# Tuning a minibinder against a bacterial amidohydrolase-related protein

The target was a bacterial amidohydrolase-related domain-containing protein, and the sequence used may represent just one domain of it.

Target sequence: MYSFLEQLNPEHVEAIAALVFMEMLESGFASVGEFHYLHHQQGGQPYENIAETSSRIIAAAKQTGIGLTHLPVFYMQGGLSGEQLSKGQLRFGNNTEQYFRLLEQIENEIQRAPEDYMLGMAPHSLRAVSPEALKEILDSRQLGPVHIHISEQQKEVEDIQNKYGKRPVNG

The site combined a largely hydrophobic helical surface with an adjoining strand and nearby loops. The binder was an 85-residue minibinder.

Starting sequence: GRRRLLKRVILYALALLLAGPGDGDDFDFDDLMNDPDFIDALDSMDDDMDFENDNIRITINEDDDGSLTVTIEAKDGTPFEIVIR

Predicted starting complex, target first:
Amino acid sequence: MYSFLEQLNPEHVEAIAALVFMEMLESGFASVGEFHYLHHQQGGQPYENIAETSSRIIAAAKQTGIGLTHLPVFYMQGGLSGEQLSKGQLRFGNNTEQYFRLLEQIENEIQRAPEDYMLGMAPHSLRAVSPEALKEILDSRQLGPVHIHISEQQKEVEDIQNKYGKRPVNG
Amino acid sequence: GRRRLLKRVILYALALLLAGPGDGDDFDFDDLMNDPDFIDALDSMDDDMDFENDNIRITINEDDDGSLTVTIEAKDGTPFEIVIR
Repeated sequence: MYSFLEQLNPEHVEAIAALVFMEMLESGFASVGEFHYLHHQQGGQPYENIAETSSRIIAAAKQTGIGLTHLPVFYMQGGLSGEQLSKGQLRFGNNTEQYFRLLEQIENEIQRAPEDYMLGMAPHSLRAVSPEALKEILDSRQLGPVHIHISEQQKEVEDIQNKYGKRPVNG
Repeated sequence: GRRRLLKRVILYALALLLAGPGDGDDFDFDDLMNDPDFIDALDSMDDDMDFENDNIRITINEDDDGSLTVTIEAKDGTPFEIVIR
């Protein structure tokens, strides 16, 4: 019964997430952190609310009472040379302006959520995010922590969670 | 119990990850769900699952503090992670 996955809509996202979050709570867990890829409609068009699916994940977390760290993934190009997104990447893809609009909308919603909910930035990779876009993300570090996957040939960014670097916890 | 949760978390992560792939992707959800080794892994999984075939690797690891990390890595892809505390 998995053929319907090709037609996931926001109501499905919310319902499925709520079910899984409730089972996490029933199993004794209190919070979940996840990378979130599925931003857009099939074919790559944004929803009227650019944060539609993120809003559904947040709603599911609030409905169940689980704590949430939400990490919207930034994916802008299909390859290192700025190749176009493949058909399978269209629902993930944003340019820099769309990504920051997405983050702003989510941040507004997080302000009305429980205080322990967190929003972070998650540029996918140095292949999928241009150097210029990555610089804009790093220059905007006041928006929250940044998570990035670095290939084995590159050193991991020392403080991927920008929050920790801004607030050194010494006791 | 625990196995039911982990099975649903894996299927949830796969659903969200795969909602984007088009026809040209090497990874196919139907092929995975028809793989008897994958089905056996789902039926026998515990907190330390490590499943791999030609197209995907799925791991579950429990940290010392009891949190669970579920990682799905498509071949040539970046890992998708869910951390449950």

In the starting model, the binder's first helix lay against target residues including I16, V20, E23 and M24, while its fourth strand ran alongside target A30 to F35. Both chains had an L5 and an F29, so it pays to watch which is meant.

All structures and outcomes here were computed, not measured. Each mutant was made from the best design so far and compared with it, and only improvements were carried forward.

## I to A at position 84

Taken alone, I to A at position 84 was predicted to make the design bind less tightly. Binder I84, on the fourth strand, had rested against target M24 and F29. The mutant yielded no reliable pose, but alanine's single methyl group was probably too small to fill that hydrophobic space.

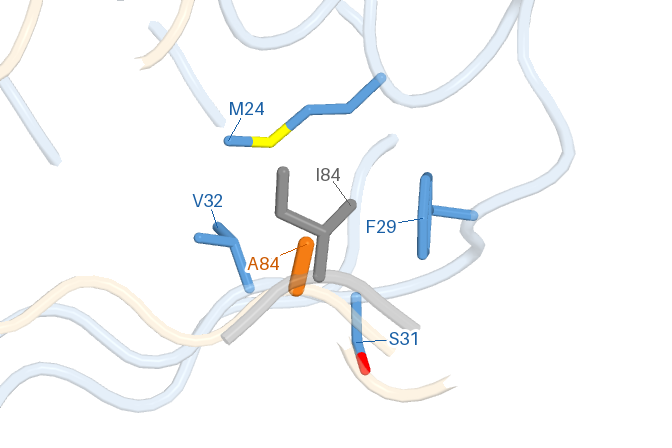
I to A at position 84 beside target M24, F29, S31 and V32, with the old side chain gray, the new one orange and target residues blue. Here and below, any dashes link polar atoms that lie close in one sampled model; some don't hold up in repeat predictions, and the text doesn't count them.

## G to N at position 22 and I to S at position 84

Introduced together, these substitutions produced a large loss in predicted binding, and the complex could not be modelled with confidence. Binder G22, in a loop, had only grazed target G88. A small, polar serine seemed a poor partner for target M24 and F29, though the asparagine may also have contributed.

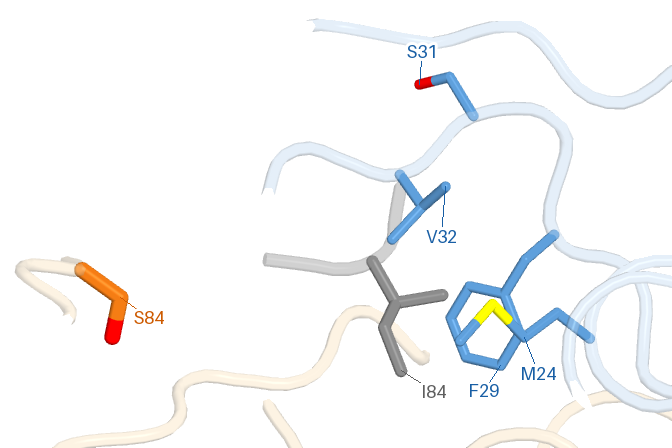
I to S at position 84, laid onto the earlier design's pose, with target M24, F29, S31 and V32.

## L to K at position 5 and G to E at position 20

This pair made for a far worse predicted binder, with no dependable pose. In the first helix, binder L5 had nestled against target E23, M24 and F29, while binder G20 skimmed target G88, Q89, R91 and F92. Lysine may have put a charge into a greasy patch, and glutamate may have lacked room.

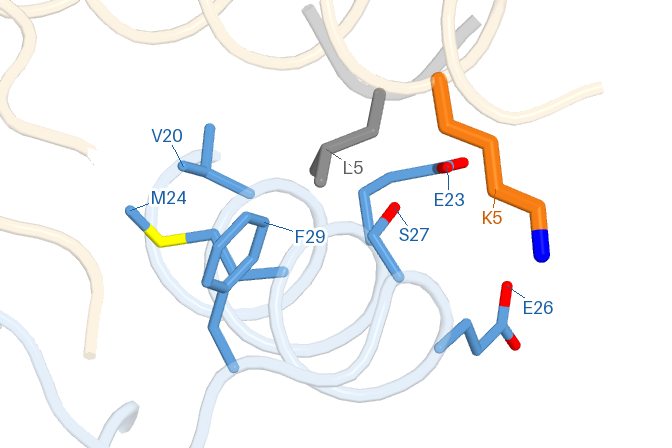
L to K at position 5, with target V20, E23, M24, E26, S27 and F29.

## G to A at position 1

With G to A at position 1, predicted binding stayed about where it was. The binder's first residue had brushed target S27, and alanine found no steady partner. Binder T78 and P79 picked up contacts with target Y37 and H124, respectively, to no evident benefit.

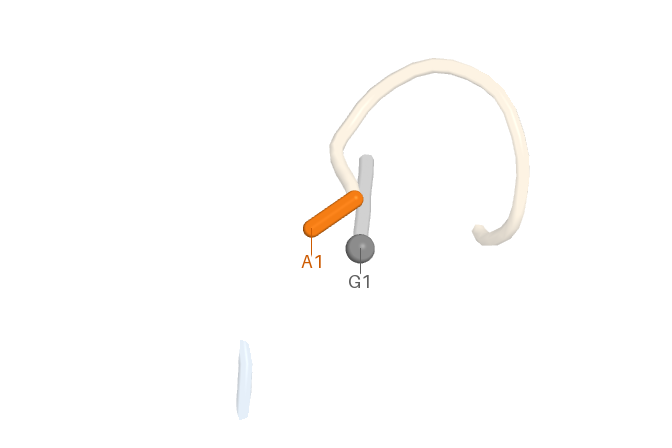
G to A at position 1, with no target residue close enough to draw.

## R to Q at position 4 and L to K at position 17

After these two first-helix substitutions, affinity was expected to stay put. Binder R4 had only a glancing contact with target E23, which glutamine lost, and neither side chain at position 17 engaged the target steadily. The pose shifted, with binder Y12 trading target I16 for F21 among other changes that apparently balanced out.

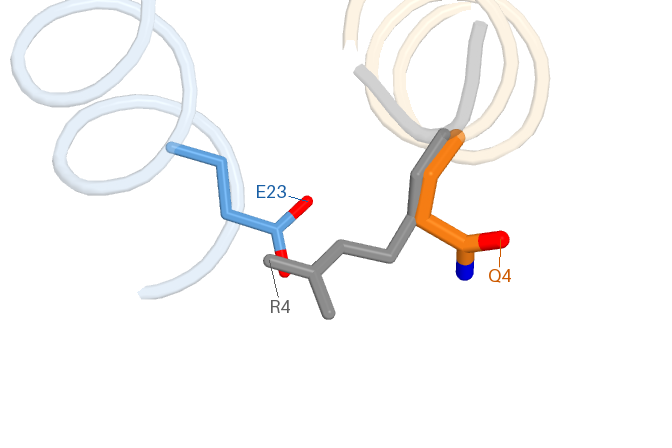
R to Q at position 4, with target E23.

## R to M at position 2

On its own, R to M at position 2 gave a mutant predicted to bind about as tightly as the best design so far. Both side chains leaned on target F29 from the first helix, suggesting that this contact used arginine's hydrocarbon stem and did not need its charge.

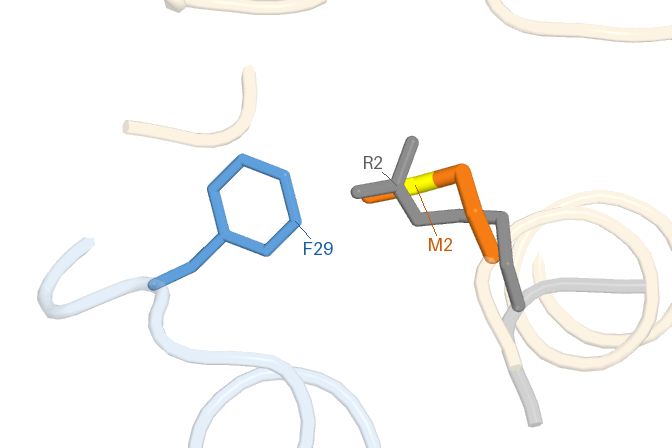
R to M at position 2, with target F29.

## Y to R at position 12, E to V at position 81 and R to L at position 85

Together, these substitutions produced a large loss in modelled binding and left no trustworthy pose. Binder Y12, in the first helix, had packed against target I16, A17, V20 and E34 and hydrogen-bonded to E34. On the fourth strand, binder E81 had touched target F35, and binder R85 had paired its backbone with target A30 and S31. Losing the aromatic ring was a plausible cause, but the three effects could not be separated.

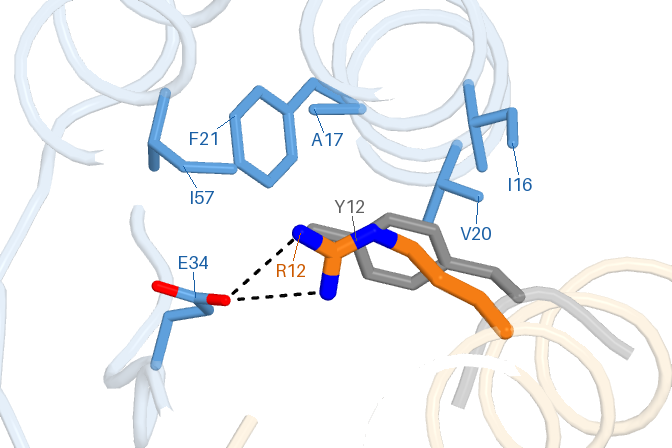
Y to R at position 12, with target I16, A17, V20, F21, E34 and I57.

## Y to M at position 12

Y to M at position 12 made for a far worse binder in the prediction, again without a convincing pose. Methionine is hydrophobic, but it has neither a flat ring to lay against target I16, A17 and V20 nor a hydroxyl for E34. Greasiness alone appeared insufficient here.

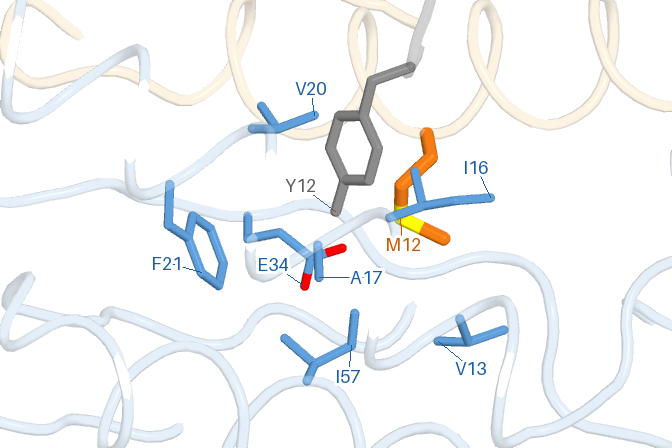
Y to M at position 12, with target V13, I16, A17, V20, F21, E34 and I57.

## D to N at position 23 and I to L at position 84

When it came to this pair, predicted binding got worse. In the binder's loop, N23 lightly touched target Y2 and G88, where aspartate had made no steady contact. Binder L84 still met target M24 and F29, so the contacts did not explain the loss. Isoleucine generally suits strands better than leucine does, but either substitution could have been responsible.

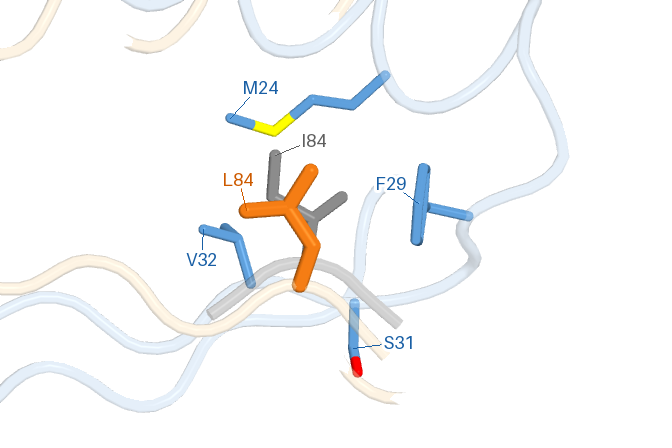
I to L at position 84, with target M24, F29, S31 and V32.

## A to V at position 15 and R to H at position 85

With these substitutions, affinity was expected to hold roughly steady. Binder V15, in the first helix, turned a faint touch on target L5 and L8 into real packing, without a net gain. Binder H85 kept the backbone hydrogen bonds to target A30 and S31, which do not directly involve the side chain.

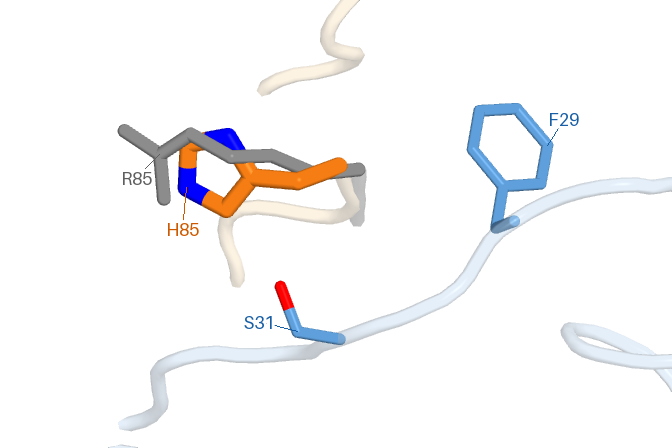
R to H at position 85, with target F29 and S31.

## R to Y at position 4, G to N at position 22 and F to E at position 29

This mutant was predicted to bind far less tightly, and its placement on the target was uncertain. Binder R4 and G22 had been marginal contacts, whereas binder F29, in the second helix, had pressed against target Y2 and L5. Replacing that ring with a charge was a likely culprit, though it was never tested alone.

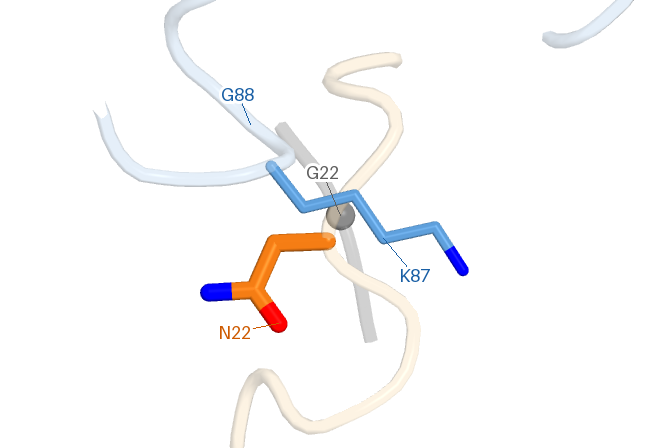
G to N at position 22, laid onto the earlier design's pose, with target K87 and G88.

## P to T at position 21

Introduced into the best design so far, still the starting sequence, P to T at position 21 produced a gain in predicted binding. Proline had grazed target G88, and threonine merely grazed E6 and G88. The new packing came elsewhere: binder L17 with target F92, binder D30 with target Y2, and binder T78 with target Y37. Removing a rigid proline from the end of the first helix may have let the binder settle more closely. T21 was carried forward.

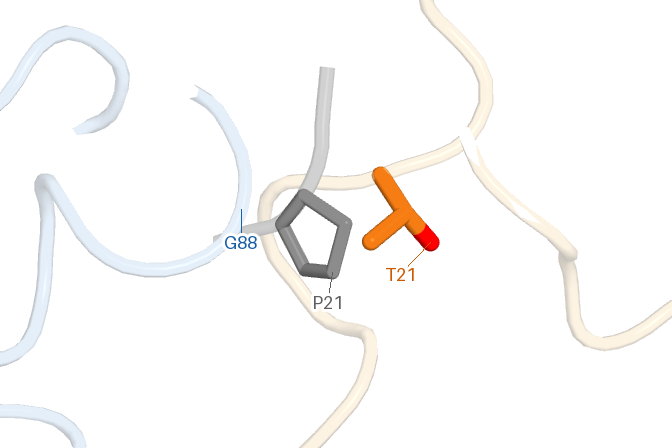
P to T at position 21, with the old binder laid onto the new pose and target G88 drawn.

## I to D at position 84

I to D at position 84 made for a far worse computed binder that could not be placed reliably. Aspartate would have had to shed water to sit against target M24 and F29, neither of which could offset its charge. This fitted the earlier signs that the spot preferred isoleucine.

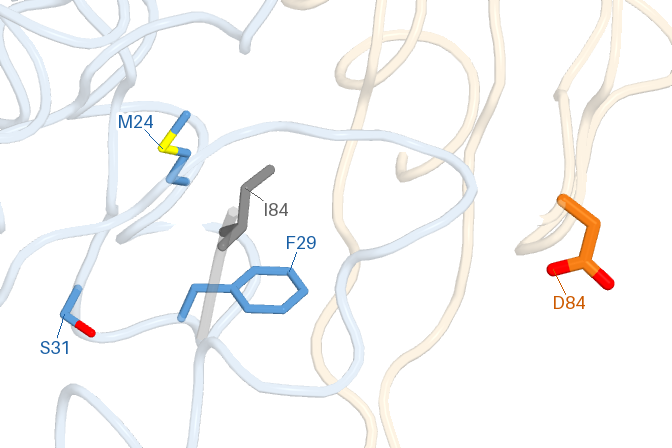
I to D at position 84, laid onto the earlier design's pose, with target M24, F29 and S31.

## R to Y at position 4 and D to T at position 23

With this pair, modelled binding got much worse. In the best design so far, binder D23 now formed a salt bridge and a backbone hydrogen bond with target K87, and threonine lost both. Binder Y4 only brushed target E23, where arginine had no steady contact. Binder Y12, L17 and D30 also lost packing against target E34, F92 and Y2, respectively, although binder A19 gained a backbone hydrogen bond to target R91. The missing salt bridge may have mattered, but the tyrosine could not be ruled out.

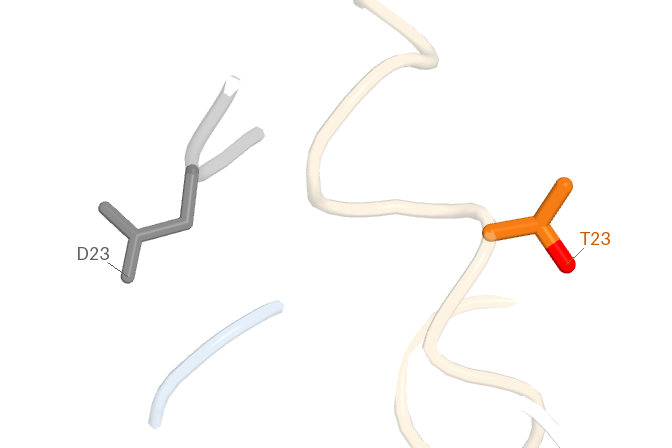
D to T at position 23, with the old binder laid onto the new pose and no target residue close enough to draw.

## G to N at position 1, Y to F at position 12 and D to S at position 30

After these three substitutions, affinity was expected to decrease. Binder position 1 still had no steady partner, and binder S30 kept aspartate's contact with target Y2. Binder F12 retained the packing against target I16, A17 and V20 but, lacking a hydroxyl, lost the hydrogen bond and contact with E34. Binder L17 and A19 also lost packing against target F92 and L38, although A19 gained a backbone hydrogen bond to target R91. The hydroxyl was a plausible explanation, without being isolated.

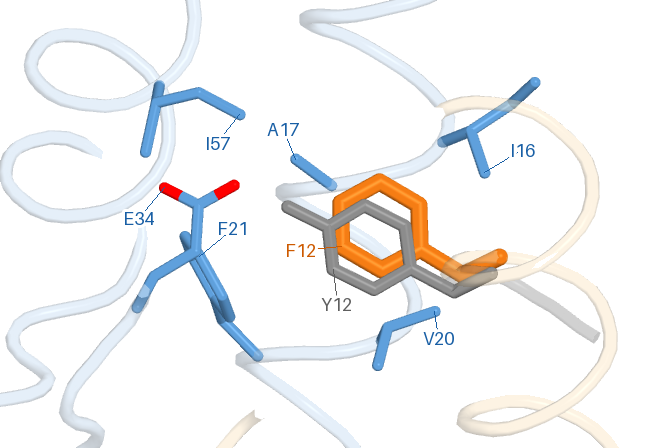
Y to F at position 12, with target I16, A17, V20, F21, E34 and I57.

## A to I at position 15, G to A at position 20 and E to Q at position 81

This mutant was predicted to bind more tightly than the best design so far. Two first-helix positions went from faint contact to packing: binder I15 against target L5, and binder A20 against target Y37 and L38. Binder Q81 kept its backbone pairing and packing with target F35 but gave up glutamate's contact and hydrogen bond with target H149.

Elsewhere, binder A19 gained a backbone hydrogen bond to target R91, while binder L17, F29 and M33 lost some packing. Added hydrophobic surface and alanine's liking for helices may have outweighed those losses, though no single substitution could take the credit. All three were carried forward.

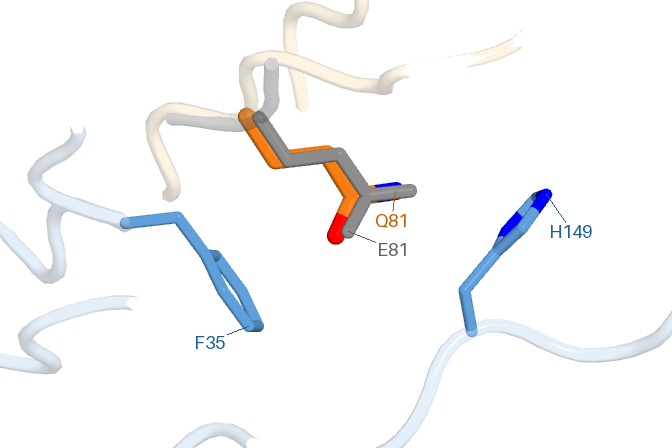
E to Q at position 81, with target F35 and H149.

## A to L at position 19 and D to N at position 76

Introduced into the best design so far, this pair produced a gain in predicted binding. Binder L19, in the first helix, kept alanine's packing with target L38 and its backbone hydrogen bond to R91, and reached farther to E6 and L8. Binder L18 also met target E6. Binder D23 made a backbone hydrogen bond to that glutamate, despite bringing like charges close.

Binder position 76, in a loop, had no steady target contact before or after. That made leucine the likelier contributor, though it was not tested separately. Both substitutions were kept.

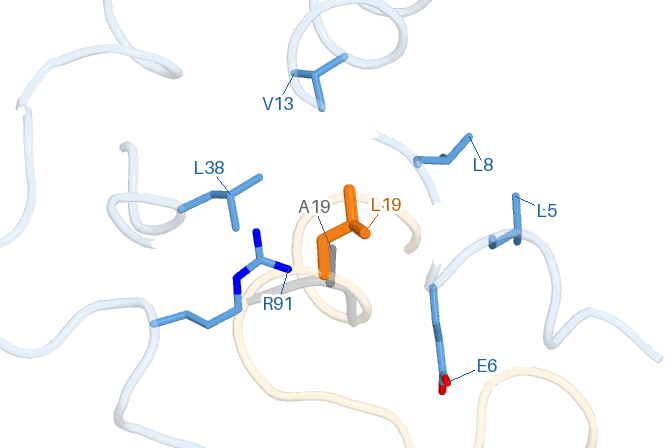
A to L at position 19, with target L5, E6, L8, V13, L38 and R91.

## The final design

That last mutant was the best overall, with a confidently modelled interface and far better predicted binding than the start. It carried A to I at position 15, A to L at 19, G to A at 20, P to T at 21, D to N at 76 and E to Q at 81.

Final sequence: GRRRLLKRVILYALILLLLATGDGDDFDFDDLMNDPDFIDALDSMDDDMDFENDNIRITINEDDDGSLTVTIEAKNGTPFQIVIR

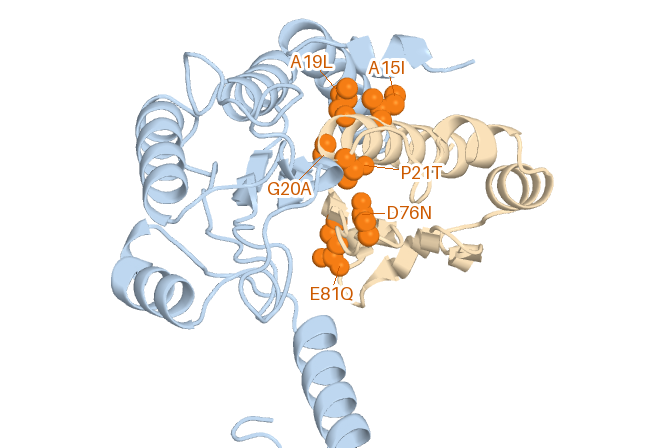
The whole final complex, with the target pale blue, the binder pale orange and side chains that differ from the start shown as orange spheres.

## What this target wanted from a binder

Along the binder's first helix, the predictions favored leucine at position 5 against target M24 and F29, and tyrosine at 12, with a ring for target I16, A17 and V20 and a hydroxyl for E34. Binder R8 supplied a salt bridge to target E23, though it was never varied. Toward the helix's end, they favored threonine over proline at 21 and, in combination with other substitutions, isoleucine at 15, leucine at 19 and alanine at 20, facing target L5, L8 and L38.

On the fourth strand, the favored design paired the backbone of binder positions 81, 83 and 85 with the target's strand, leaving some freedom in the side chains at 81 and 85. Position 84 was more demanding: every mutant that replaced its branched, hydrophobic isoleucine fared worse. In the second helix, binder F29 kept an aromatic ring against target Y2 and L5.

The predictions argued against replacing binder Y12 and against small or polar residues at 84. Less directly, from mutants with several substitutions, they also warned against charges at binder positions 5, 20 and 29, and against removing the aspartate at 23.